User: The target is urease subunit gamma from Proteus hauseri.

Target sequence: MELTPREKDKLLLFTAGLVAERRLAKGLKLNYPESVALISCAIMEGAREGKTVAQLMSEGRAVLTAEQVMEGIPEMIKDIQVECTFPDGTKLVSIHDPIV

Starting nanobody sequence: QVQLQESGGGLVQAGGSLRLSCAASGRITSLITTGWYRQAPGKEREFVATIYLYGGTDYADSVKGRFTISRDNAKNTVYLQMNSLKPEDTAVYYCAASKNYVRFRDSVNSSDLYWGQGTQVTVSS

Predicted structure:
């Protein structure tokens, strides 16, 4: 049995999200890849839990605050696009200005 | 809205154990941060423990090694296992939650928190 490239990418993203969450818990400010991974994972989990695209687009902007990330990160991350599987198909969830 | 209900408090002798439960109702899947605060008579509410979406945890220094926070997503419940209890652990324990990543250690008075009603824990000598 072998994982597809898409399945491998999601496992890597999920692992990065776990690392980011553990670092946040220790009081570390997150860097760019950590911030993207954690927000992306929160969106993917919300989709698995049955949230709508509209809910995820709104909630994705509330996952992290500027105080939780390194200086400059909010300005570096303008959009995050996450491919999520919903009951009616796979859709792209786009989060504009996710850290304010 | 999310509503939080604590249970499991009571009277216990020093050195004993209690397990607190915090059951959430409503749209629990939107809660990223859950945890516990406590307030002793005449003191300010203080941070006890946090658990995050993927299981990351944080503890106040005064309880580290004695208390363990955990979550059962199937039951929509967060637990605080309190071992080796001391009289200074006597307090009202409050469950708290947020839809954001919030370091509860830093944010006891945040307006973005949902709060439970509290459960009394009394540790006798």
């Amino acid at each position: 049995m072998e994982l597809t490239p898409r399945e491998k990418d999601k496992l890597l993203l999920f692992t990065a999200g776990l690392v980011a969450e553990r670092r946040l818990a220790k009081g570390l400010k997150l860097n760019y890849p950590e911030s993207v991974a954690l927000i992306s994972c929160a969106i993917m989990e919300g989709a698995r839990e049955g949230k709508t695209v509209a809910q995820l687009m709104s909630e994705g902007r509330a996952v992290l605050t500027a105080e939780q990330v390194m200086e400059g990160i909010p300005e570096m991350i303008k959009d995050i696009q996450v491919e999520c599987t919903f009951p009616d198909g796979t859709k792209l969830v786009s989060i504009h200005d996710p850290i304010v | 809205q999310v509503q939080l209900q604590e249970s499991g408090g009571g009277l216990v002798q020093a050195g004993g154990s209690l397990r607190l439960s915090c059951a959430a109702s409503g749209r629990i899947t939107s809660l990223i941060t859950t945890g516990w605060y406590r307030q002793a008579p005449g003191k300010e509410r203080e941070f006890v423990a946090t658990i995050y979406l993927y299981g990351g945890t944080d503890y106040a220094d005064s309880v580290k090694g004695r208390f363990t926070i955990s979550r059962d997503n199937a039951k929509n419940t967060v637990y605080l296992q309190m071992n080796s209890l001391k009289p200074e652990d006597t307090a009202v324990y409050y469950c708290a939650a947020s839809k954001n990543y919030v370091r509860f250690r830093d944010s006891v008075n945040s307006s973005d928190l949902y709060w439970g009603q509290g459960t009394q824990v009394t540790v006798s000598s």

All structures and binding effects here are inferred by computation, not measured. What does D58L do, numbering sequentially along each chain?

Expert: D58L is predicted to bind worse. It replaces a negative charge in the binder's CDR2 with a hydrophobic side chain. Neither version can be placed reliably on the target, so contacts cannot explain the loss. The starting sequence remains the working design.

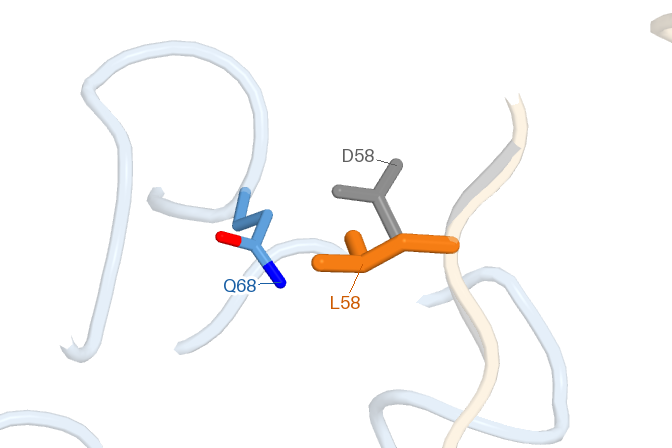
D58L with target Gln68, the old binder laid onto the new pose, showing the old side chain in gray, the new in orange and the target in blue. Dashes in these pictures mark polar contacts in a single prediction; a bond that most other predictions lack is treated as absent in the text.

User: What about L53R+N100W?

Expert: Predicted binding is about the same. The candidate adds a positive charge to CDR2 and a large aromatic ring to CDR3, but its position on the target is still uncertain. The substitutions could be neutral or could offset each other, and neither is kept.

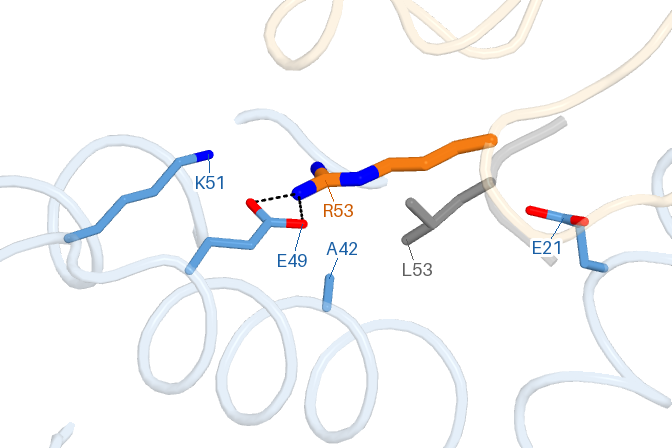
L53R with target Glu21, Ala42, Glu49 and Lys51.

User: And D58L+Y101F?

Expert: The calculation disfavors this pair, so it is dropped. Y101F removes the hydroxyl from a CDR3 tyrosine while keeping its ring. With no trustworthy pose, and with D58L already unfavorable alone, the hydroxyl's value cannot be judged.

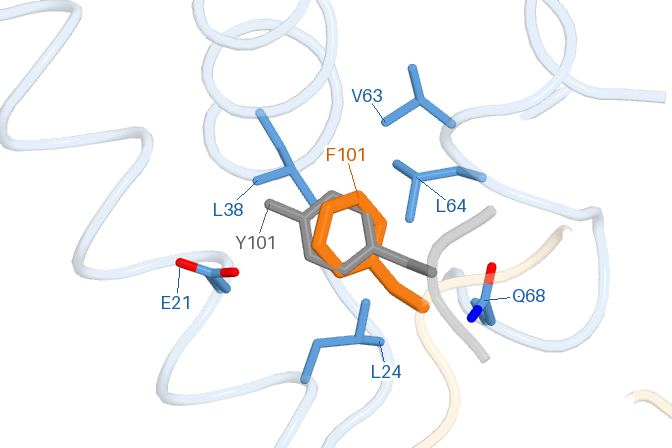
Y101F among target Glu21, Leu24, Leu38, Val63, Leu64 and Gln68.

User: How does R103Q fare?

Expert: R103Q is predicted to diminish binding. Glutamine keeps this CDR3 position polar but is shorter and uncharged. The models are too uncertain to show which property matters, and the binder keeps Arg103.

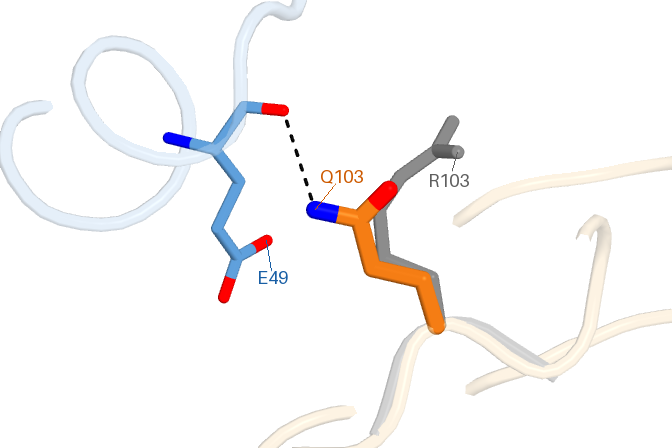
R103Q with target Glu49, the old binder laid onto the new pose.

User: What happens with T29N?

Expert: This candidate is also predicted to bind worse. It exchanges a branched, hydroxyl-bearing CDR1 side chain for an amide, with no dependable structure to explain the result. Thr29 stays.

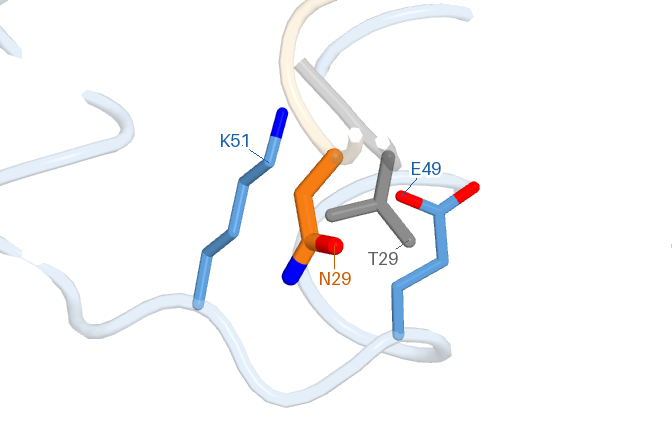
T29N with target Glu49 and Lys51.

User: What does Y52K do?

Expert: Y52K is disfavored by the calculation and is set aside. A flexible, charged lysine replaces a CDR2 aromatic ring. That may cost packing surface, though neither pose is secure enough to tell.

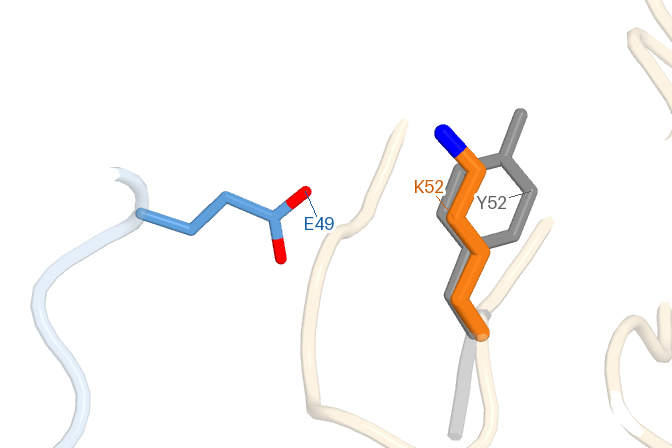
Y52K with target Glu49, the old binder laid onto the new pose.

User: And N100R?

Expert: N100R is predicted to boost binding, and this candidate becomes the working design. The binder, previously without a clear placement, now has a credible one, with Arg100 of CDR3 resting against target Val63. Since valine is nonpolar, arginine's long hydrocarbon stem may supply packing that the shorter asparagine cannot.

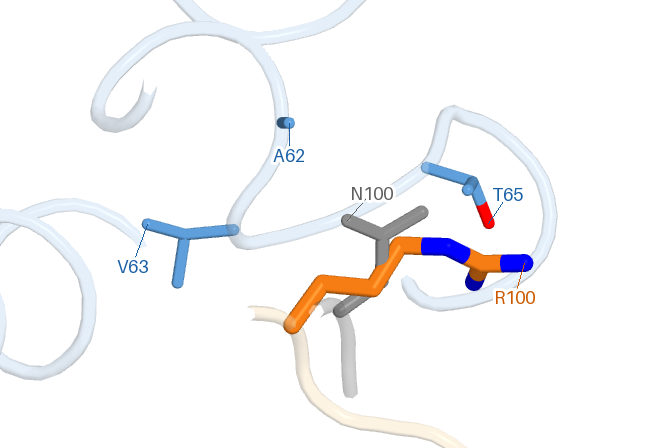
N100R with target Ala62, Val63 and Thr65.

User: From there, what does S30N+Y101Q do?

Expert: The modelled interface deteriorates sharply, and the pair is discarded. In the working design, Ser30 of CDR1 hydrogen-bonds to target Glu49. Binder Tyr101 nestles among target Glu21, Leu24, Leu38, Val63 and Leu64, hydrogen-bonds to Glu21, and uses its backbone to bond with Gln68 and the backbone of Val63. After the substitutions, no reliable pose remains. Losing such a well-surrounded ring is a plausible cause, but both positions change together.

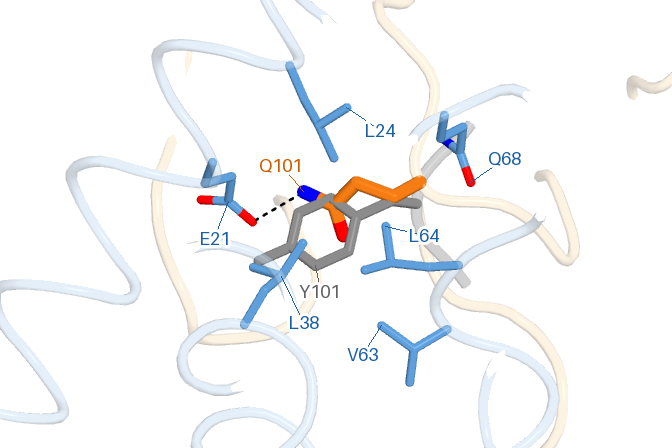
Y101Q among target Glu21, Leu24, Leu38, Val63, Leu64 and Gln68.

User: How about S30N+Y54L?

Expert: This candidate is predicted to bind far better, and both substitutions enter the working design. Binder Asn30 lies against target Glu49 and Lys51, giving up serine's hydrogen bonds to Glu49. In CDR2, Leu54 keeps the tyrosine's packing with target Phe14, Leu18, Glu21 and Cys41 and its backbone hydrogen bond to Glu21, and also reaches Gly17.

A smaller aliphatic side chain may fit this largely nonpolar patch more closely, although neither substitution can take sole credit. Asn30's presence here also points toward Y101Q as the cause of the previous loss.

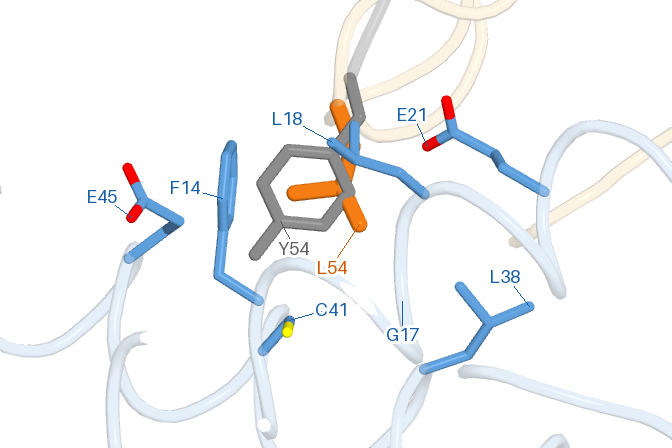
Y54L among target Phe14, Gly17, Leu18, Glu21, Leu38, Cys41 and Glu45.

User: What comes of I32Y+V102S?

Expert: The pair is predicted to diminish binding and is not kept. In CDR1, Tyr32 retains isoleucine's contact with target Val63 and adds Ala42, while CDR3 position 102 only grazes target Gln68 as either valine or serine.

Elsewhere, binder Arg27 and Thr29 gain contacts with target Glu49, and Asn30 hydrogen-bonds to target Lys51. However, binder Leu53, Leu54 and Arg100 lose their packing with target Glu45, Phe14 and Val63, respectively. The bulkier ring may shift the binder, but its effect is not isolated.

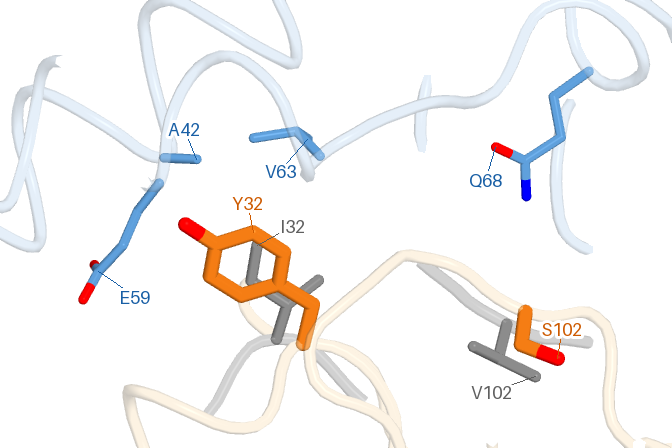
I32Y+V102S with target Ala42, Glu59, Val63 and Gln68.

User: And I28W?

Expert: The calculation rates I28W about level with the working design, which stays as it is. Ile28 in CDR1 only brushes target Glu49, Gly50 and Lys51, whereas tryptophan settles against them and Gln55. Binder Thr29 and Asn30 also gain hydrogen bonds to target Glu49, and Asn30 to the backbone of target Glu45. The contacts do not explain why these additions bring no benefit.

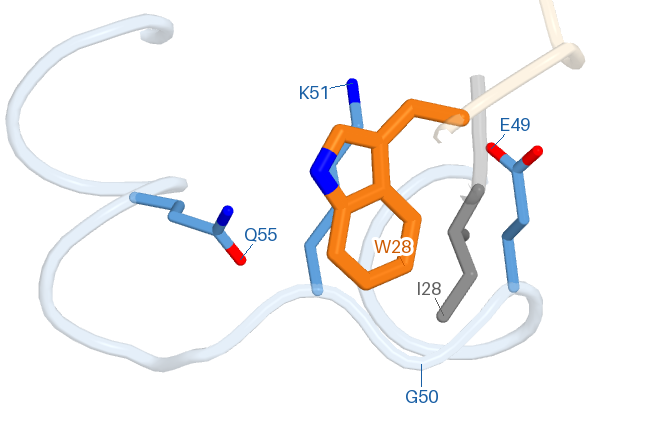
I28W with target Glu49, Gly50, Lys51 and Gln55.

User: What about G55Y?

Expert: Predicted binding hardly changes, so Gly55 stays. Either residue at this CDR2 position hydrogen-bonds through its backbone to target Glu21, and the ring adds no contact of its own. CDR1 gains contacts with target Glu49 and Lys51, while binder Leu53 and Leu54 lose those with target Glu45 and Phe14, possibly an even trade.

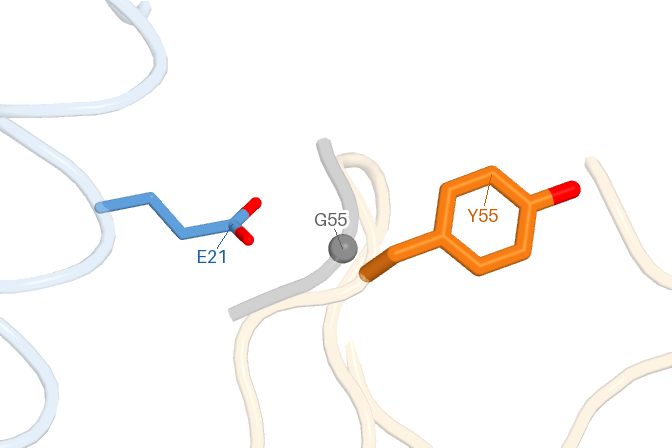
G55Y with target Glu21.

User: How does I28D fare?

Expert: The modelled interface improves slightly, and Asp28 joins the working design. In place of isoleucine's glancing contacts, it makes a hydrogen bond to target Gln55. Given the neutral result with tryptophan, a specific polar contact may matter more here than bulk. The nearby target Glu59 is also negative, which may limit the gain.

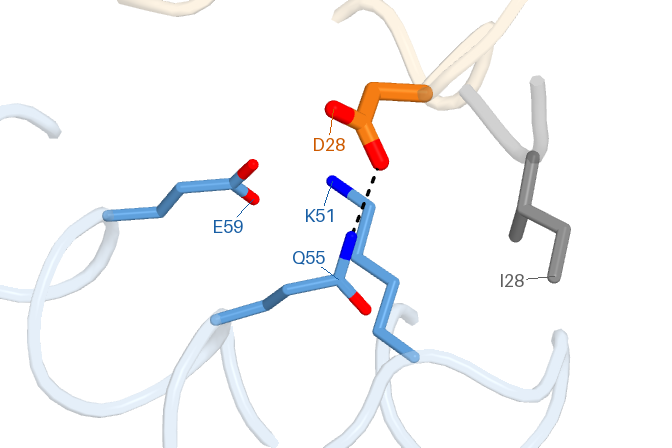
I28D with target Lys51, Gln55 and Glu59, the old binder laid onto the new pose.

User: What does G56V do?

Expert: G56V is slightly favored by the calculation and is kept. In CDR2, Val56 preserves glycine's backbone hydrogen bond to target Glu21 and adds packing against Glu21 and Arg22. A small branched side chain plausibly covers the hydrocarbon portions of these charged residues without disturbing the loop.

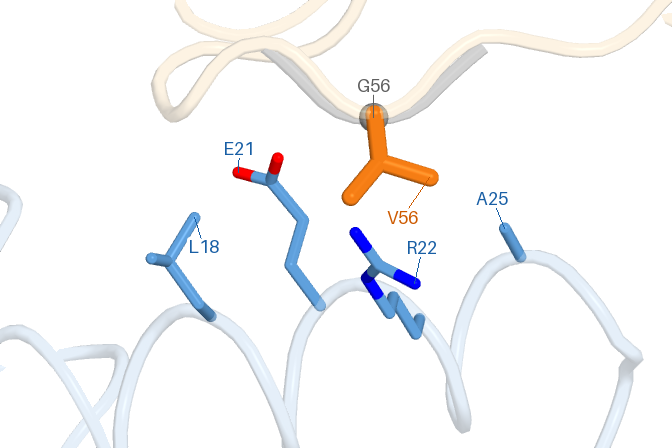
G56V with target Leu18, Glu21, Arg22 and Ala25.

User: Which design ranks highest overall?

Expert: The one carrying I28D+S30N+Y54L+G56V+N100R. It is predicted to bind far better than the start, with a confidently modelled interface.

Its sequence: QVQLQESGGGLVQAGGSLRLSCAASGRDTNLITTGWYRQAPGKEREFVATIYLLGVTDYADSVKGRFTISRDNAKNTVYLQMNSLKPEDTAVYYCAASKRYVRFRDSVNSSDLYWGQGTQVTVSS

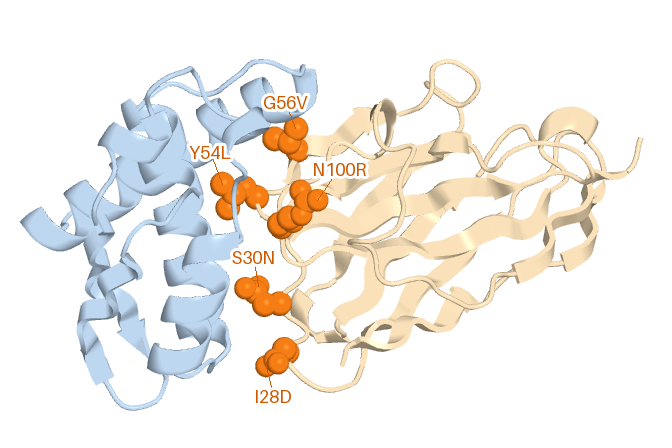
The whole final complex, with the target pale blue, the binder pale orange and the side chains that differ from the start as orange spheres.

User: What does this target want from a binder?

Expert: The predictions favor a binder that holds a mostly helical surface through CDR2 and CDR3. Target Glu21 is central, hydrogen-bonding with the backbone of binder positions 53 to 56 and with Tyr101. Around it, the models favor modest hydrophobic side chains: Leu53 against target Ala42 and Glu45, Leu54 against Gly17, Leu18 and Cys41, and Val56 against Arg22.

Tyrosines appear to suit binder position 52, against target Glu21, Leu24 and Ala25, and position 101, among Leu24, Leu38, Val63 and Leu64. Long arginines are favored at 100, along target Val63 and Thr65, and at 103, which hydrogen-bonds to the backbone of target Leu24 and Ala25. In CDR1, small polar residues seem sufficient, with Asp28 bonding to target Gln55 and Asn30 lying against Lys51.

The calculations advise against Y52K, R103Q, T29N and D58L, against I32Y+V102S, and most strongly against the pair that removes the Tyr101 ring. Large aromatics at binder positions 28 and 55 bring no predicted benefit, so added contact alone is not a reason to keep a substitution.